Q: What is the target, and where does the binder sit?

A: It is a DUF4183 domain-containing protein from Clostridium, possibly just one domain of it. A nanobody covers some strands and neighbouring loops. Structures and binding effects alike come from computer models, not measurements.

Q: Here are the sequences, with numbering sequential along each chain.

Target: MASIEQFEYFELNPNEFNSTEIPVSIMPYVISEVFIDEVIPGNLIWINAVIGGVDNDNETKAASLNINLYKGNVFIPGKEIYSSYIEVDKDGDGDITNVPLSYVDPINKAATNVRYVLTVQLTSNVINVFIRGPITFTALRIRP

Starting nanobody: EVQLVESGGGLVQAGGSLRLSCVASGITLSNLQLAWYRQPPGNERDWVATIYRDITLYADSVKGRFTVSRDNAKNTLYLQMNSLEPEDTATYYCWDVNNRIWGQGTLVTVSS

Here is the predicted structure of the unmutated complex.
């Protein structure tokens, strides 16, 4: 029987769709960080996020986003522990996309103050792409 | 009423170093997501580096050579540029991501 030994979270306006306007660009934007106090081998860290209200207001170009999850202090291409890609079509009918992420990080080595960082960025320079919320980002330390 | 003012630009020989500063007034930088951009002559602004708390991210073209940092006591963002190359020649801007405020820019010219 698994047990939850720690729960950490970040949220931005969880009950208020379209309550923010974060411009998305080729610059990586840091959504947030979460910390797990201690881990031991055999722990599982279950990461969940929803990046809500991804909205491409560009009338002529689709936009592609990378969603990257990092562990620790190294934030470079190829060092993501999870990466996903989504394409959001050009603005023709006002579509808005919610982007879920779910990932399990198995722990092989004891550590303290373990940091997870979530970022988003465009893969190409398309203007008028926004994240309008809501945003949630959680981490659970699980002992299986 | 919020202003970002860059300084520290100038002429430097290839291989040299410069430190740029971005001093904020009317706003406290400590919890903001901040970035450096640069605009080479005749080109669009390109992202250089981002800092949020102690999280730093860099464009591939400057990684290992440039370091972004912040001094909360001085309400100042820094860009330390080492091993400068002629292609680093640009006007450098600081950017407050949260409030969408640009500085005025500071020119860096790297001669061969």
């Amino acid at each position: 029987m698994a047990s939850i030994e720690q729960f950490e979270y970040f949220e931005l306006n969880p009950n208020e769709f379209n309550s923010t306007e974060i411009p998305v660009s080729i610059m990586p934007y840091v959504i947030s960080e979460v910390f797990i106090d201690e881990v031991i081998p055999g722990n599982l860290i279950w990461i969940n996020a929803v990046i809500g209200g991804v909205d491409n207001d560009n009338e002529t170009k689709a936009a592609s986003l990378n969603i990257n999850l990092y562990k620790g202090n190294v934030f470079i291409p190829g060092k993501e522990i999870y990466s996903s890609y989504i394409e959001v079509d050009k603005d023709g009918d006002g579509d808005i996309t919610n982007v879920p992420l779910s990932y399990v990080d198995p722990i092989n080595k004891a550590a303290t103050n373990v940091r997870y960082v979530l970022t988003v960025q465009l893969t190409s320079n398309v203007i008028n792409v926004f994240i309008r919320g809501p945003i949630t980002f959680t981490a659970l330390r699980i002992r299986p | 009423e919020v202003q970002l003012v860059e300084s520290g630009g100038g002429l430097v020989q290839a291989g040299g170093s410069l430190r740029l500063s971005c001093v904020a007034s009317g706003i406290t930088l400590s919890n903001l997501q901040l970035a450096w951009y640069r605009q080479p002559p005749g080109n669009e602004r390109d992202w250089v580096a981002t800092i949020y708390r102690d999280i730093t991210l860099y464009a591939d073209s400057v990684k290992g050579r440039f370091t972004v940092s912040r001094d909360n006591a001085k309400n100042t963002l820094y860009l330390q540029m080492n091993s400068l190359e002629p292609e680093d020649t640009a006007t450098y801007y600081c950017w407050d991501v949260n409030n969408r405020i640009w500085g005025q820019g500071t020119l860096v010219t790297v001669s061969s």

Binder Q33 rests against target Y29 and V30, hydrogen-bonding to V30's backbone, while binder T56 grazes target F75. Is Q33→F + T56→W favourable?

A: No, it is predicted to be highly unfavourable, with no reliable binding pose. Phenylalanine cannot make that side-chain hydrogen bond, and both substitutions add bulk, but either could be responsible.

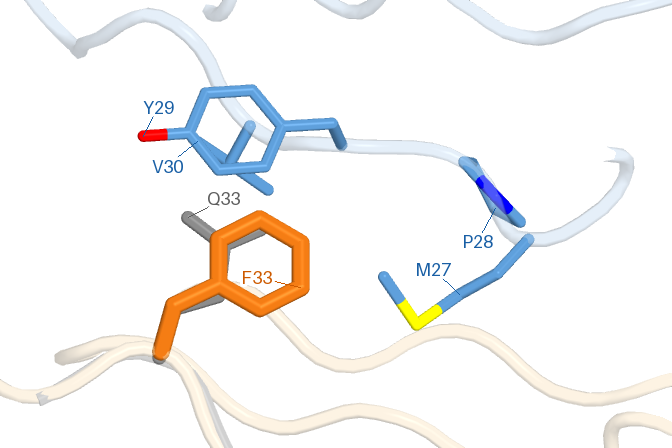
Q33→F overlaid on the earlier pose near target Y29 and V30, with the old side chain gray, the new orange and the target blue. These views use one predicted model apiece and draw its polar contacts as dashes; the text counts only contacts that most of the models share.

Q: Binder R53 forms a salt bridge with target E33, and binder W95 brushes target M27. Would R53→K + W95→Y hurt binding?

A: No, predicted binding holds about steady. Lysine keeps the bridge, suggesting either positive side chain serves, while Y95 makes no consistent contact. The starting design remains the running best.

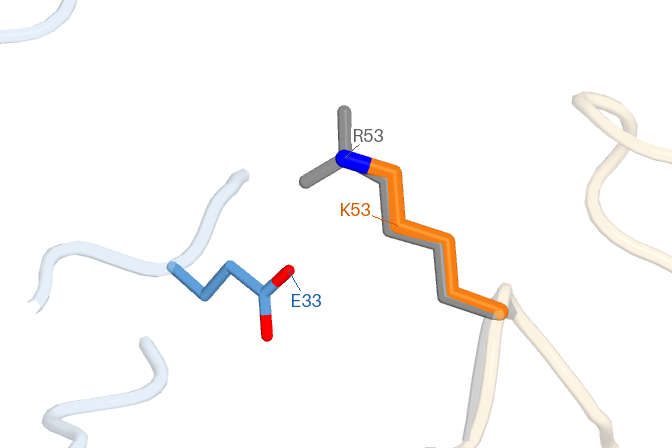
R53→K beside target E33.

Q: Consider T56→I + R100→L. Binder R100 lies against target E21 and P23, giving E21 a salt bridge and a hydrogen bond to its backbone. T56 skims target F75. Does binding rise or fall?

A: It falls in the prediction. I56 still only skims F75, and L100 keeps just P23. Losing E21 is the likelier cost, though the substitutions come together.

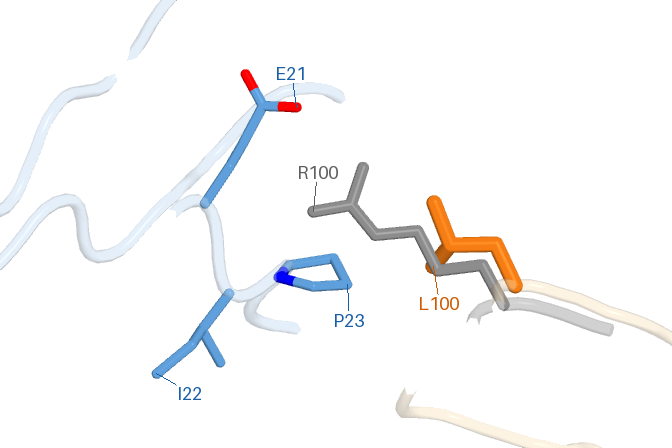
R100→L near target E21, I22 and P23.

Q: Weaker or stronger with R53→H, at the bridge to target E33?

A: Much weaker, by prediction, with no dependable pose. Histidine is shorter and mostly uncharged, so it probably cannot pair with E33 as arginine and lysine do.

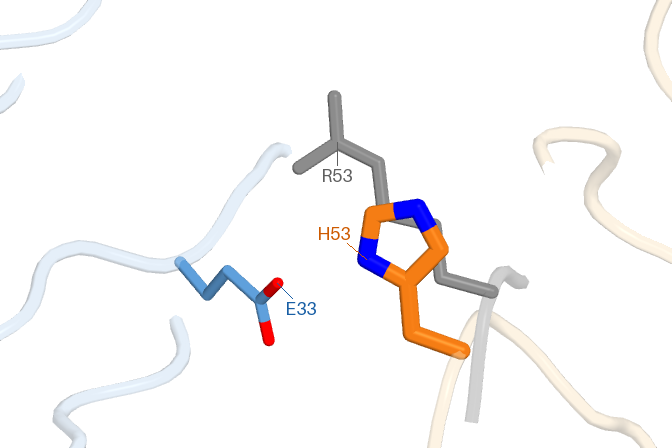
R53→H beside target E33.

Q: Binder I55, in CDR2, nestles against target V30, E33, F75 and V117. Is I55→P favourable?

A: No, it is computed to be very unfavourable, and the complex becomes uncertain. Proline likely fills this largely hydrophobic patch poorly and may distort the loop.

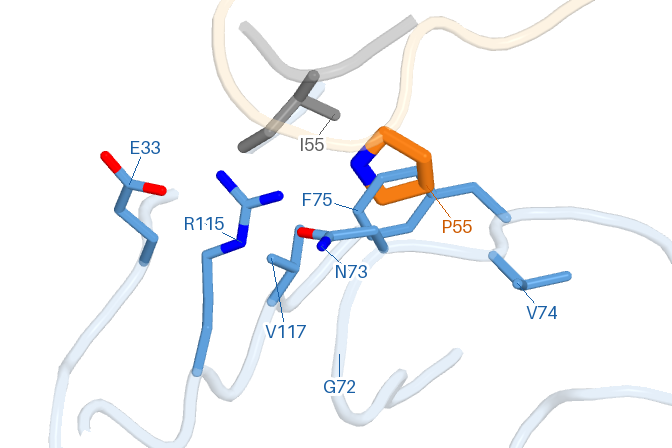
I55→P overlaid on the earlier pose near target E33, F75 and V117.

Q: Would I55→T + T56→A, changing that same contact and its neighbour by target F75, hurt?

A: Yes, modelled binding weakens sharply, leaving no trustworthy pose. Threonine is branched like isoleucine but smaller and polar, plausibly a poor match here. T56→A may also contribute.

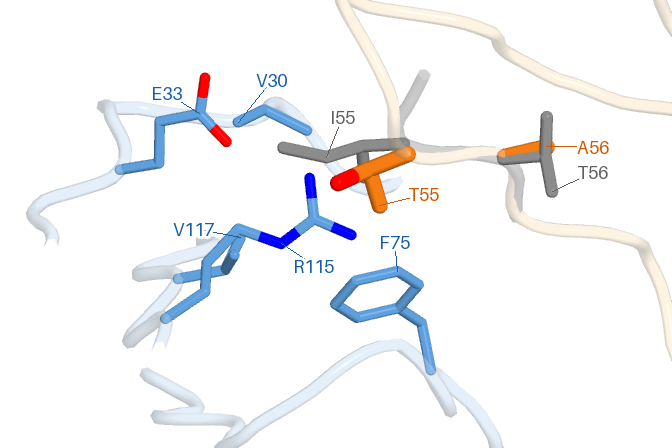
I55→T + T56→A overlaid on the earlier pose near target V30, F75 and V117.

Q: Consider V97→A. Binder V97, in CDR3, touches target M27 and Y29. What happens to binding?

A: It is predicted to rise, and this variant becomes the running best. A97 touches only M27, but binder T50 now meets M27 too, I55 reaches target R115, and D54 gains a backbone hydrogen bond with target N73. Removing valine's branches may let the surfaces settle together.

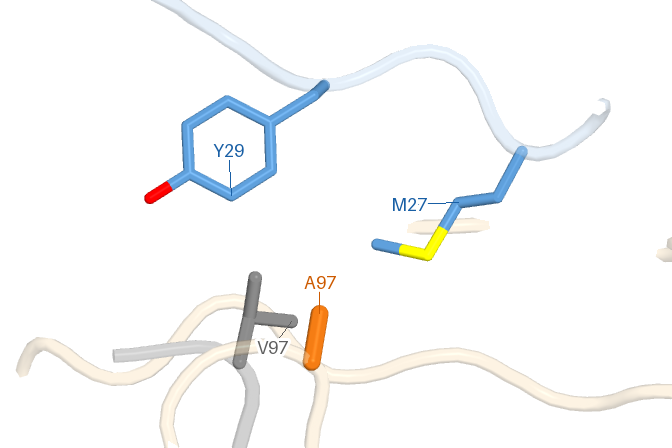
V97→A near target M27 and Y29.

Q: Weaker or stronger with I55→A + R100→I? Binder I55 sits in its patch around target F75, and R100 bridges to target E21 and touches P23.

A: Far weaker in the model, with no credible pose. The pair removes both hydrophobic bulk and a positive charge, and their effects cannot be separated here.

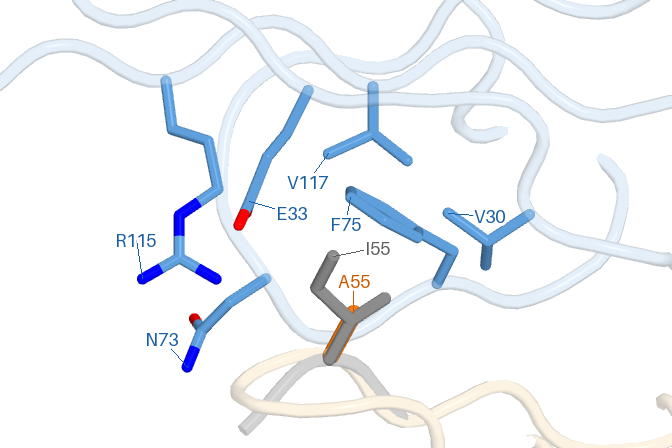
I55→A overlaid on the earlier pose near target V30, F75, R115 and V117.

Q: Is R100→I alone, at those E21 and P23 contacts, favourable?

A: No, it is predicted to be strongly unfavourable, again without a reliable pose, so the previous variant says little about alanine at 55. Both leucine and isoleucine forfeit the E21 bridge, a likely cost. The contacts do not explain why the leucine variant suffers less.

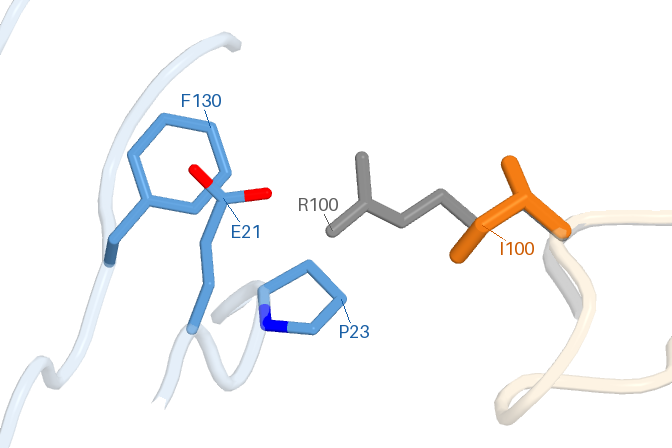
R100→I overlaid on the earlier pose near target E21, P23 and F130.

Q: Would R53→L, at the binder's bridge to target E33, hurt?

A: Yes, expected binding drops steeply and the pose is uncertain. Only lysine has stood in for arginine, which points to a need for a long, positive side chain.

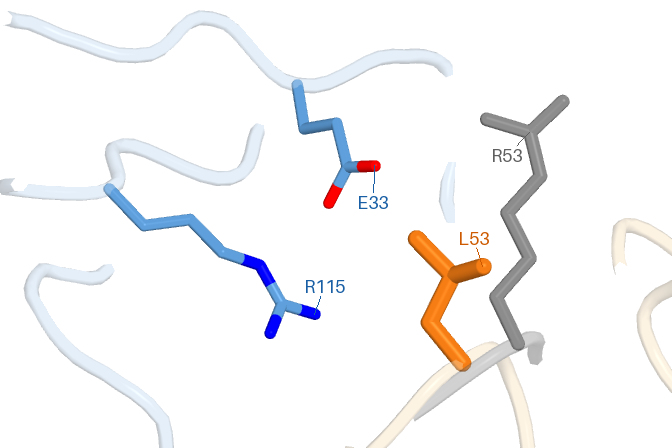
R53→L near target E33 and R115.

Q: Consider Y58→Q. In the running best, binder Y58 leans on target V74 and I76 and shares a backbone hydrogen bond with F75. Does binding rise, fall or hold?

A: The prediction is a large fall, with no convincing pose. Glutamine could still make the backbone bond, so the ring's hydrophobic contact is probably what is missed.

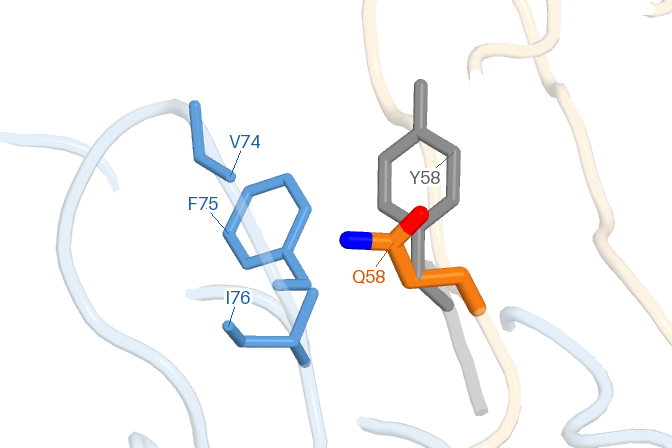
Y58→Q near target V74, F75 and I76.

Q: Binder A35 touches target M27. Weaker or stronger with A35→V?

A: Much weaker, as modelled, and no pose is dependable. Binder Y37, W47 and T50 also surround M27, perhaps leaving no room for two extra methyl groups.

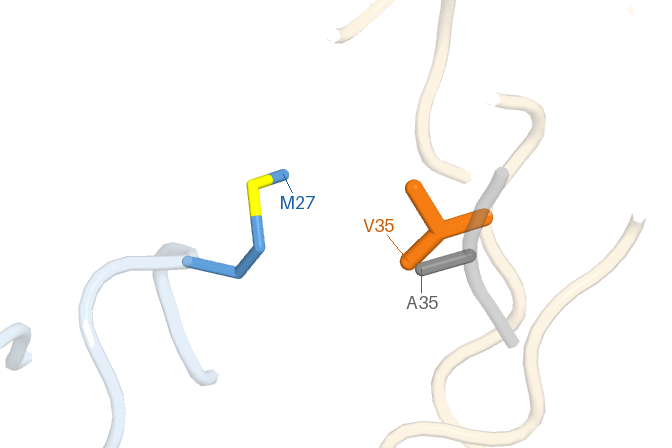
A35→V beside target M27.

Q: Binder L57 contacts target P28, Y70 and F75, and binder A97 contacts target M27. Is L57→M + A97→N favourable?

A: Yes, it is predicted to be favourable, and both substitutions join the running best. M57 keeps P28 and F75 and trades Y70 for T119, while N97 adds target P23. Binder Y37 gains a hydrogen bond to target S25, although binder D54 and T56 lose backbone bonds to target N73, and T56 another to F75. Flexible methionine and unbranched-at-the-base asparagine may fit more easily, but neither can be credited alone.

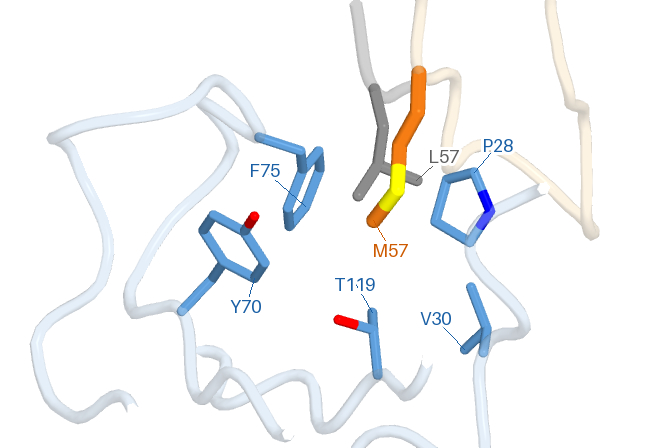
L57→M near target P28, Y70, F75 and T119.

Q: Would Q33→G + M57→Y hurt? Binder Q33 holds target Y29 and V30, and M57 lies against target P28, F75 and T119.

A: Yes, computed binding is far weaker, with no secure pose. Glycine, like phenylalanine, gives up the hydrogen bond to V30, and tyrosine may crowd position 57. Either might be the cause.

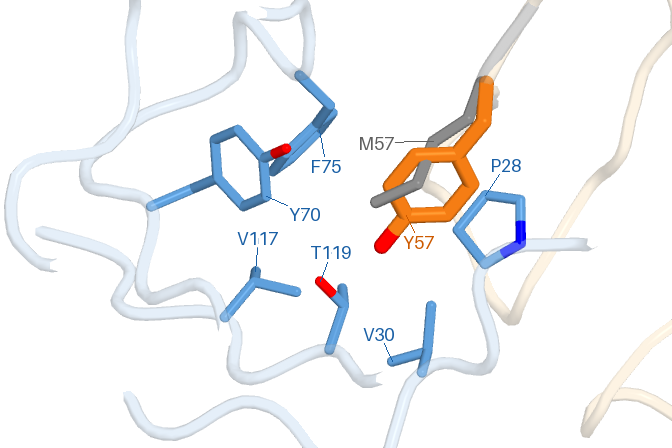
M57→Y overlaid on the earlier pose near target P28, F75 and T119.

Q: Consider Y52→S + D54→S. Binder Y52 covers target V30, while D54 bridges to target R115 but sits near the like-charged E33. How does binding respond?

A: It is predicted to fall greatly, leaving the pose in doubt. Any relief of repulsion seems outweighed by losing the ring, the salt bridge or both.

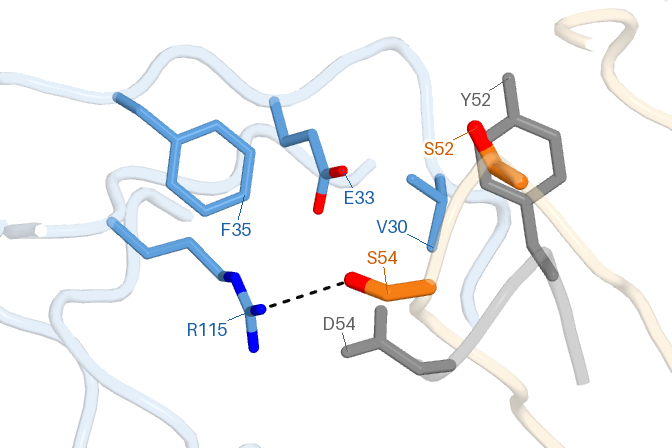
Y52→S + D54→S near target V30, E33 and R115.

Q: Weaker or stronger with I55→W, where the binder meets target V30, F75, R115 and V117?

A: Far weaker in the prediction, without a reliable pose. Tryptophan is hydrophobic but probably too large. Since smaller replacements also fare badly, shape seems to matter here.

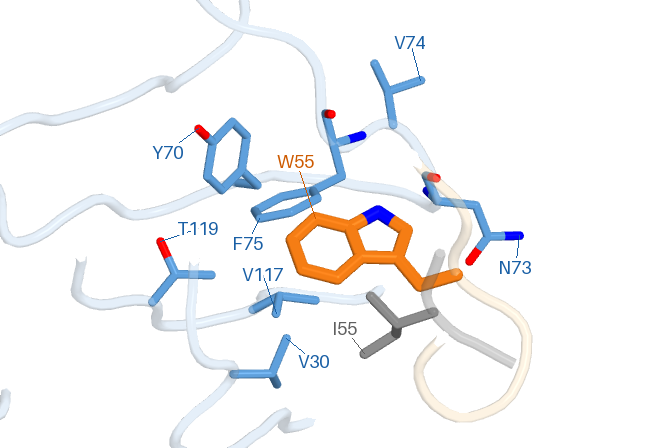
I55→W near target V30, Y70, F75 and V117.

Q: Which design is best overall?

A: The one carrying L57→M + V97→N, reached by way of alanine at 97. Its predicted binding is far better than the start's, and its interface is modelled with confidence.

Final nanobody: EVQLVESGGGLVQAGGSLRLSCVASGITLSNLQLAWYRQPPGNERDWVATIYRDITMYADSVKGRFTVSRDNAKNTLYLQMNSLEPEDTATYYCWDNNNRIWGQGTLVTVSS

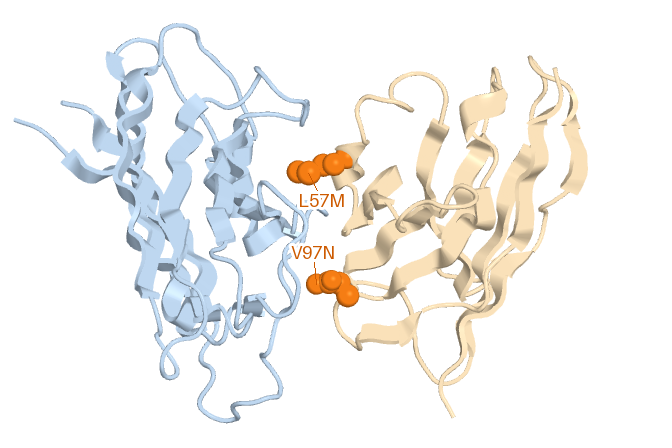
The final complex, with the target pale blue, the binder pale orange and side chains that differ from the start as orange spheres.

Q: What does this target want from a binder?

A: The predictions favour a close hydrophobic fit flanked by charge pairs. Target M27 is enclosed by binder A35, Y37, W47, T50 and N97, with a small side chain preferred at 35 and alanine or asparagine over valine at 97. The patch around target P28, V30 and F75 suits isoleucine at binder 55 and methionine or leucine at 57. Tyrosine beats glutamine at 58, though its contact is not evident in the final model.

They also favour arginine or lysine at binder 53 for target E33, and arginine at 100 for target E21. Binder Q33, Y52 and D54 look worth keeping, though each is changed only in a pair. Avoid neutralising 53 or 100, enlarging 35, or straying from isoleucine's size and shape at 55.